The binder covers a patch of a bacterial IstB-like ATP binding protein where a helix lies beside the edge of a β-strand, with nonpolar side chains between them and lysines nearby.

Target sequence: MPSDAQLKLKHLSSLKFIKDGQNVIFSGNCGTGKTHISIALGIKACLEGYKVLFTIVPLFITQLKELKSNKSLRGYQNKLSKYDLVILDEFGYISADNEGAELLFTHISLRTGQKSTIITTNLSFDSWGEILVTQL

Starting binder: DLADEILDAFEEAFELLKKKLPDGAEFEAQAPNVKARLYAGRDDGKRRFSLSLSIDDDDDGTREFSVDEVEDPDDDR

Computed backbone of the complex, before any changes:
Amino acid sequence: MPSDAQLKLKHLSSLKFIKDGQNVIFSGNCGTGKTHISIALGIKACLEGYKVLFTIVPLFITQLKELKSNKSLRGYQNKLSKYDLVILDEFGYISADNEGAELLFTHISLRTGQKSTIITTNLSFDSWGEILVTQL
Amino acid sequence: DLADEILDAFEEAFELLKKKLPDGAEFEAQAPNVKARLYAGRDDGKRRFSLSLSIDDDDDGTREFSVDEVEDPDDDR
Repeated sequence: MPSDAQLKLKHLSSLKFIKDGQNVIFSGNCGTGKTHISIALGIKACLEGYKVLFTIVPLFITQLKELKSNKSLRGYQNKLSKYDLVILDEFGYISADNEGAELLFTHISLRTGQKSTIITTNLSFDSWGEILVTQL
Repeated sequence: DLADEILDAFEEAFELLKKKLPDGAEFEAQAPNVKARLYAGRDDGKRRFSLSLSIDDDDDGTREFSVDEVEDPDDDR
């Protein structure tokens, strides 16, 4: 593992990104440990008293679309606001059509600055895992 | 394998989570073949710890693990 990735992982383990409402993107090929690290961070956040939701991107988008069609999306967004950390695993090239992508990024944007979201993705062409901490 | 990663994470941390998870902490995991919910809080002054894991493996069927404990305060104090 590259030394700068080790430093970023150590910084993430402090969980300061959750206090600051920052988002984290883990990108890289399958088998780089993105999902494992995300789950470990989620458990560590729970040990600090945070509320955590883990789900996969395709399921999350399907839920958002169903709730939009049933006019229940606002209620679900209120439920999700209680989670200090939401982990969205497996964002990919064909995770969503335009509607799904819009719903996903709108939801992440509404959380940014107050709550945190981790996204894991295979959308990197780099053979190394990448870690991005961002306000979106 | 996502189910294995969730199982491994909870197995590695189980005793620490059971003993040290703060009141109001929560972990919920939802995926097609795995559901997990972790919770700690107070129920009538007594600490409650709840962990539920359900893993549906197409090859091996459904595996379930559940702990729901109400106990006195931590004796490490």

The binder's first helix rests on the target's helix, and its first strand pairs with the target's strand at V52 and F54. All structures and binding effects here are computed, not measured in a laboratory. Each trial mutates the binder that is best so far, called the incumbent.

## Trial 1: F27K

F27K replaces a first-strand ring that sits against target G42, C46, V52 and F54. For F27K, predicted binding to the target is much lower. No reliable pose emerges, probably because lysine brings a charge into a nonpolar hollow. The starting design remains the incumbent.

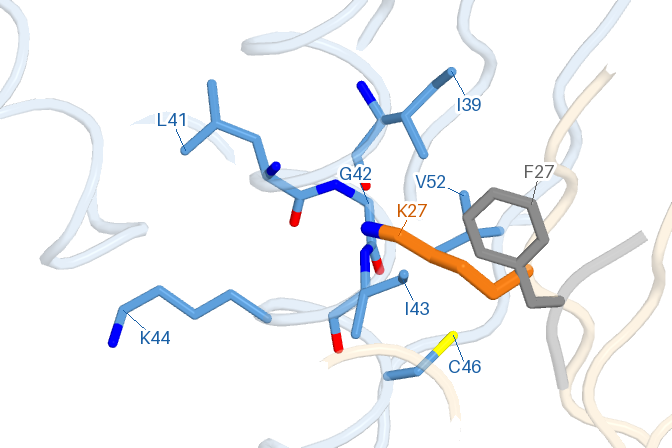
F27K laid onto the earlier pose near target G42, I43, C46 and V52, with the old side chain gray, the new one orange and target residues blue. Each close-up shows one of several predicted models, with close polar atoms joined by dashes; the text follows the consensus of the predictions, so the two can differ.

## Trial 2: E5R and E26M

Helix residue E5 touches target T35 and hydrogen-bonds to the H36 backbone. Strand residue E26 contacts target K51, V52 and Y83 and forms a salt bridge with K82. E5R and E26M, applied together, are predicted to yield a far looser binder. R5 keeps only T35, while M26 loses the salt bridge and a hydrogen bond to Y83. Either mutation could be responsible, and both are dropped.

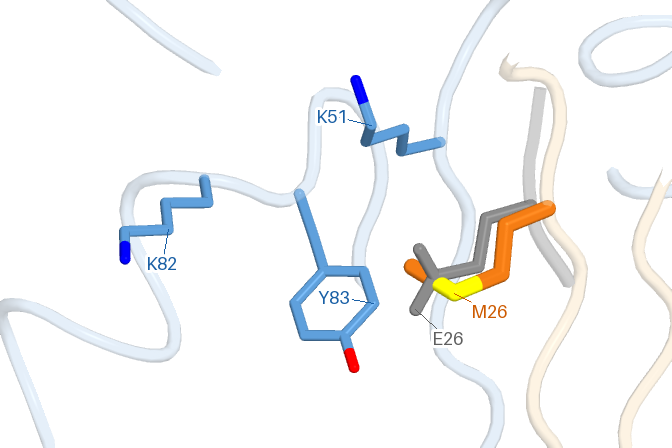
E26M beside target K51, K82 and Y83.

## Trial 3: G24D

G24 lies in the loop before the first strand, its backbone hydrogen-bonded to target K51. For the G24D variant, we'd expect stronger binding than the incumbent's. D24 forms a salt bridge with K51, a plausible source of the gain, although packing along the target helix also shifts. G24D is carried forward.

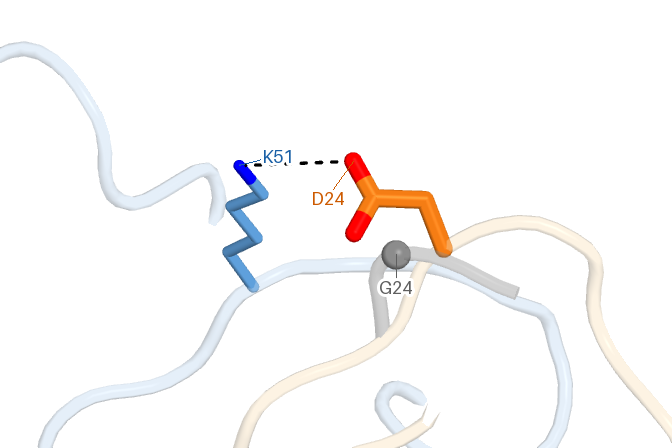
G24D with target K51.

## Trial 4: L16R and D60G

Helix residue L16 leans on target L47, while D60, in the fourth strand, has no lasting target contact. For L16R with D60G, modelled binding is much lower. The complex has no dependable pose. Arginine may suit this spot poorly, or glycine may weaken the binder's sheet. Neither is kept.

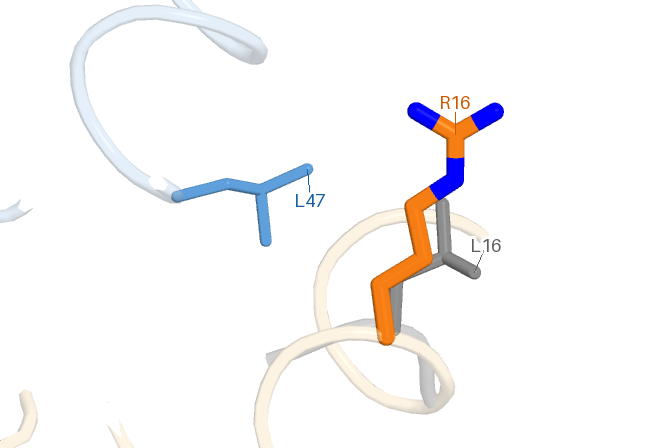
L16R next to target L47.

## Trial 5: E5Q

E5 now hydrogen-bonds to target H36 and rests against H36 and I39. E5Q is predicted to yield a binder roughly equivalent to the incumbent. Q5 only grazes target T35, H36 and I39, suggesting that neither the charge nor that hydrogen bond is essential. E5 stays.

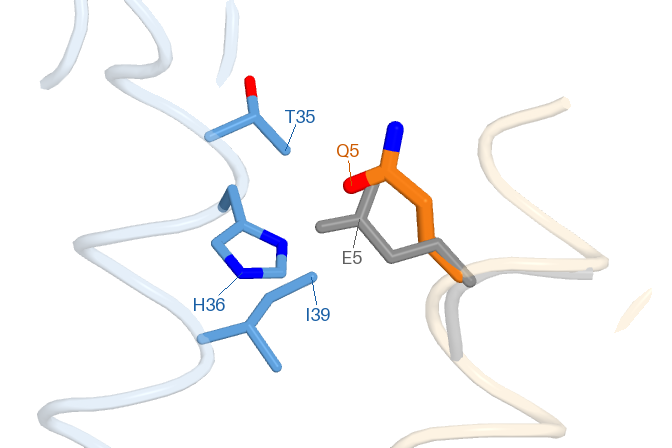
E5Q near target T35, H36 and I39.

## Trial 6: A25L and F27Y

In the first strand, A25 touches target C46 and G49, and F27 contacts G42, I43, C46, V52 and F54. For the A25L/F27Y variant, we'd expect far weaker binding than the incumbent's. Its placement is uncertain. Leucine may crowd a close fit, or tyrosine's hydroxyl may be buried without a partner. Both are discarded.

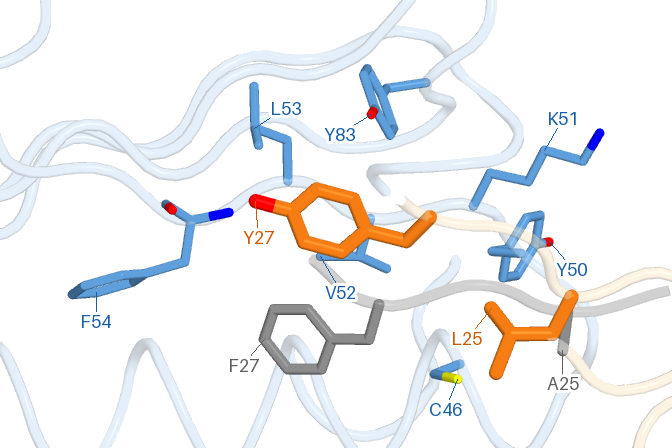
F27Y and A25L laid onto the earlier pose, near target C46, V52 and F54.

## Trial 7: A29L

A29, further along the paired strand, lies against target F54. For A29L, computed binding is much lower. L29 still touches F54, while binder E5 shifts from target I39 toward T35. The extra bulk may displace the binder's helix, but the contacts do not clearly explain so large a loss. A29 stays.

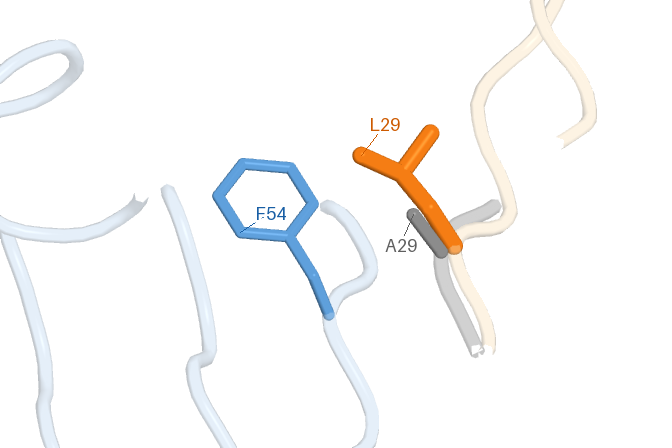
A29L against target F54.

## Trial 8: D56E

D56, in the third strand, makes no consistent target contact. D56E should yield a binder comparable to the incumbent, according to the prediction. E56 also stays clear of the target, and although binder E26 loses its packing on target K51, this conservative swap appears harmless. It is not adopted.

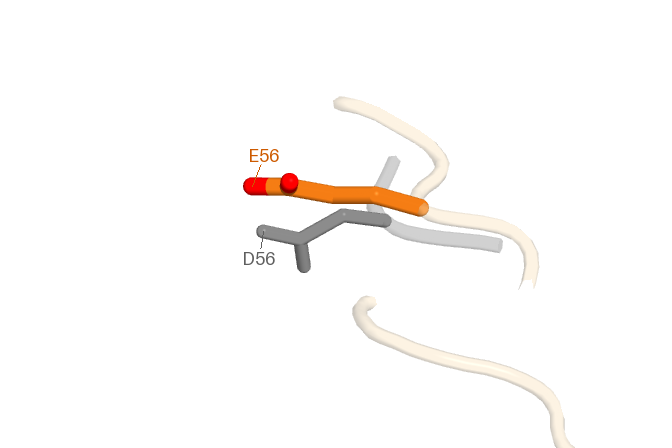
D56E, with no target residue close enough to be drawn.

## Trial 9: A25E and E28R

A25 sits against target C46 and G49. E28 pairs its backbone with target V52 and F54, touches L53 and hydrogen-bonds to Y83. For the A25E/E28R variant, we'd expect much weaker binding. No convincing pose is found. Glutamate may not fit at 25, or arginine may be repelled by nearby target K79. The incumbent stands.

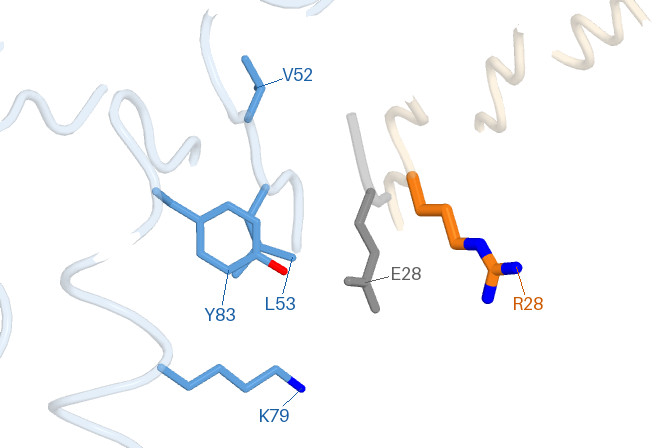
E28R near target V52, L53, K79 and Y83.

## Trial 10: I6M and L17R

Both sites are in the first helix, where I6 touches target F54 and L17 touches L47. For I6M with L17R, predicted binding is sharply lower. M6 keeps F54 and adds I39, but R17 makes no stable contact. Lost nonpolar packing at 17 is a plausible cause, though the pair cannot be separated. Both are rejected.

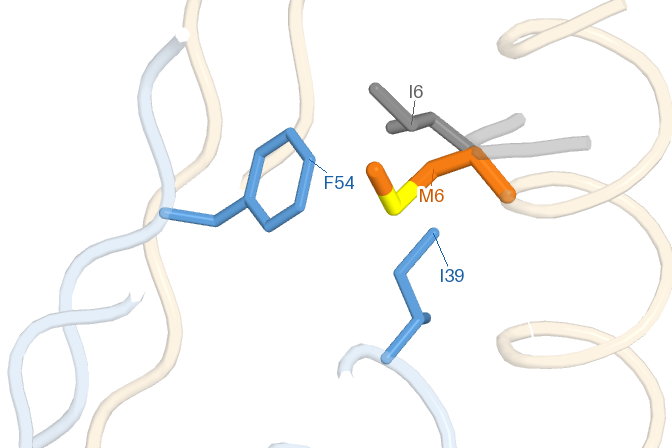
I6M with target I39 and F54.

## Trial 11: L2W

L2, at the start of the helix, only brushes target T35, I39, F54 and I56. L2W is predicted to yield a much looser binder. The variant cannot be placed with confidence, so this lightly touched space may be too small for tryptophan. L2 is retained.

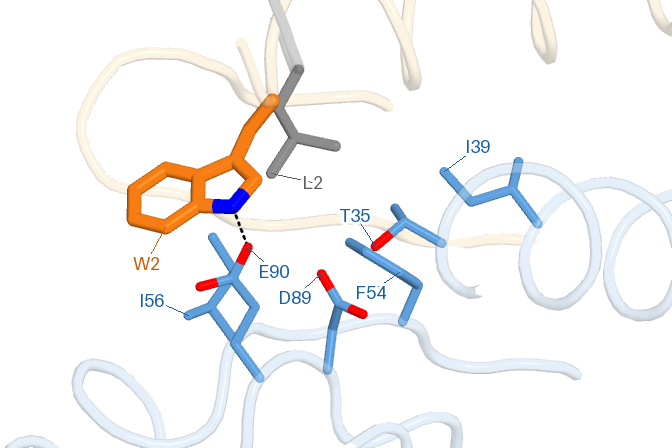
L2W among target T35, I39, F54, I56, D89 and E90.

## Trial 12: E26D and Q30F

E26 touches target K51, pairs with the V52 backbone and forms a salt bridge with K82. Q30 pairs with the target F54 backbone. For the E26D/Q30F variant, we'd expect binding far below the incumbent's. No trustworthy pose results. Aspartate is shorter and less suited to strands, and phenylalanine adds bulk, so either could upset the pairing. Neither goes forward.

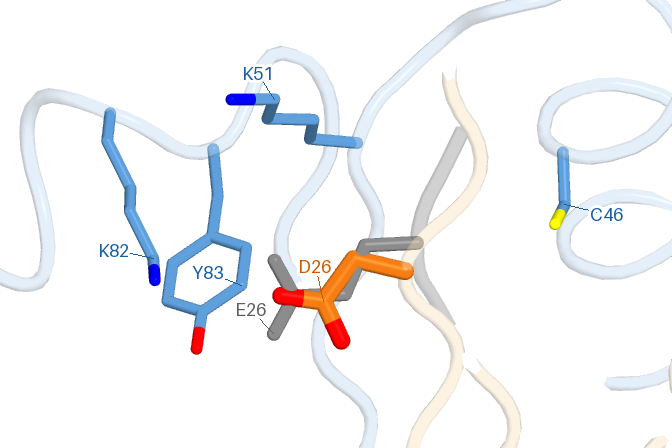
E26D laid onto the earlier pose, near target C46, K51, K82 and Y83.

## Trial 13: L16E and L21P

L16 rests on target L47, while loop residue L21 no longer has a regular target contact. For L16E with L21P, modelled binding is higher. E16 still touches L47, P21 stays off the target, and binder P22 gains contact with target G49. Proline may stiffen the loop leading into the paired strand, but this trial alone cannot assign credit. Both mutations join G24D in the incumbent.

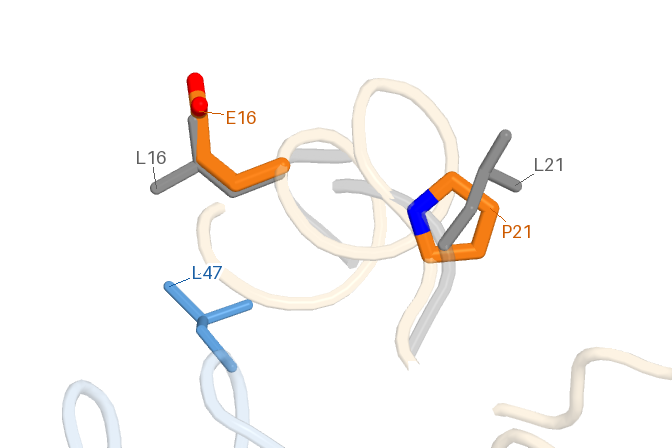
L16E and L21P, with target L47.

## Trial 14: E5A

E5 contacts target H36 and I39, with a hydrogen bond to H36. E5A is predicted to yield a far looser binder. A5 touches both residues without the hydrogen bond, and binder I6 and A13 slip off target F54 and I43. Since glutamine was tolerated, a side chain of glutamate's size and polarity may help seat the helix. E5 stays.

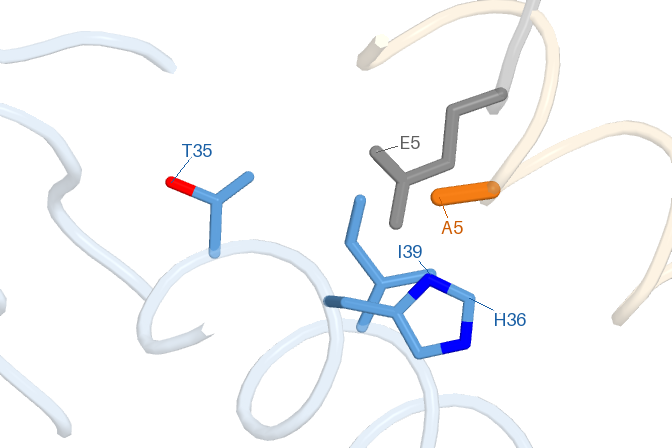
E5A near target T35, H36 and I39.

## Trial 15: L38V

L38 reaches from the second strand to target C46. For the L38V variant, we'd expect much weaker binding than the incumbent's. The model settles on no reliable pose. The shorter valine may fail to reach C46 or leave a gap in the binder's core. L38 is kept.

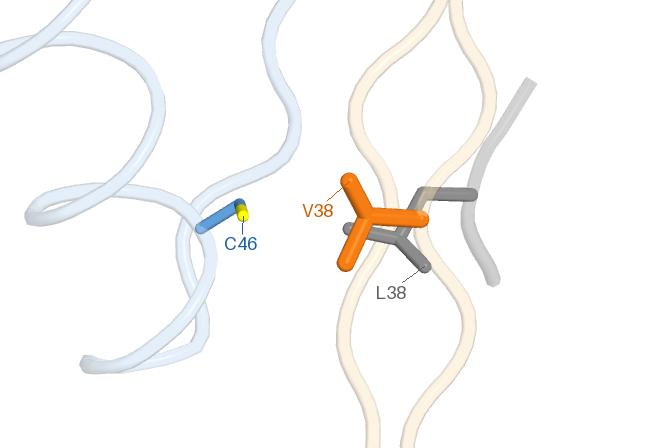
L38V with target C46.

## Trial 16: E16L and D24G

These mutations restore two starting residues, replacing E16, which touches target L47, and D24, which forms the salt bridge with target K51. For this pair, predicted binding is steady. L16 contacts L47, and G24 only skims target G49 and Y50. L21P is the sole remaining difference from the start, so the proline appears sufficient to hold the gain without the salt bridge. The incumbent is unchanged.

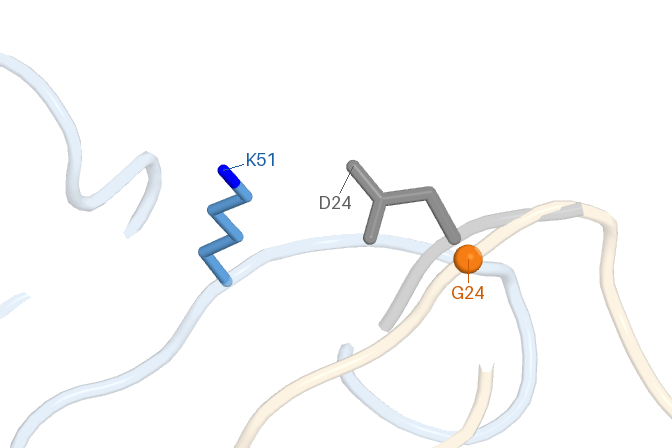
D24G beside target K51.

## Trial 17: A29L

A29, still against target F54, becomes leucine again, now alongside E16 and P21. This time A29L is predicted to yield a binder on par with the incumbent. L29 touches target I39 and F54, and binder E26 adds a backbone hydrogen bond with target Y50. The contrast with trial 7 suggests that tolerance depends on the rest of the binder. A29L is not adopted.

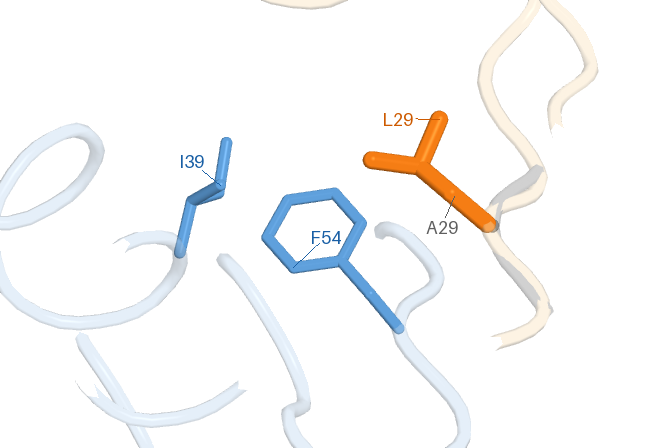
A29L with target I39 and F54.

## What the target wants

The best design comes from trial 13. It carries L16E, L21P and G24D, has a confidently modelled interface and is predicted to bind better than the start.

Final binder: DLADEILDAFEEAFEELKKKPPDDAEFEAQAPNVKARLYAGRDDGKRRFSLSLSIDDDDDGTREFSVDEVEDPDDDR

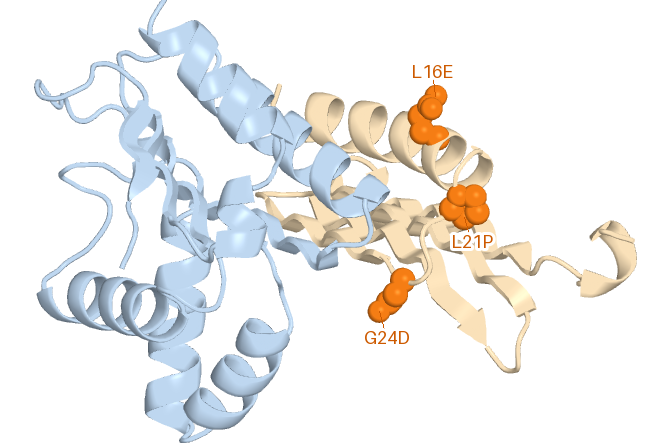
The final complex, with the target pale blue, the binder pale orange and side chains that differ from the start as orange spheres.

The predictions favor a binder strand whose residues 26, 28 and 30 pair with the backbone of target V52 and F54. Beside it, they favor phenylalanine at 27 in the nonpolar hollow and leucine at 38 against target C46. Along the binder's helix, position 2 does better with leucine than tryptophan, and 5 with glutamate or glutamine than alanine. Position 16 accepts leucine or glutamate against target L47. Proline is favored at loop position 21, while aspartate at 24, facing target K51, helps in one background and seems dispensable in another.

With less certainty, because they were changed only in pairs, the predictions favor keeping alanine at 25, glutamate at 26 and 28, and leucine at 17. They argue against lysine at 27, a shorter side chain at 38 and extra bulk at 2, while leucine at 29 is at best neutral.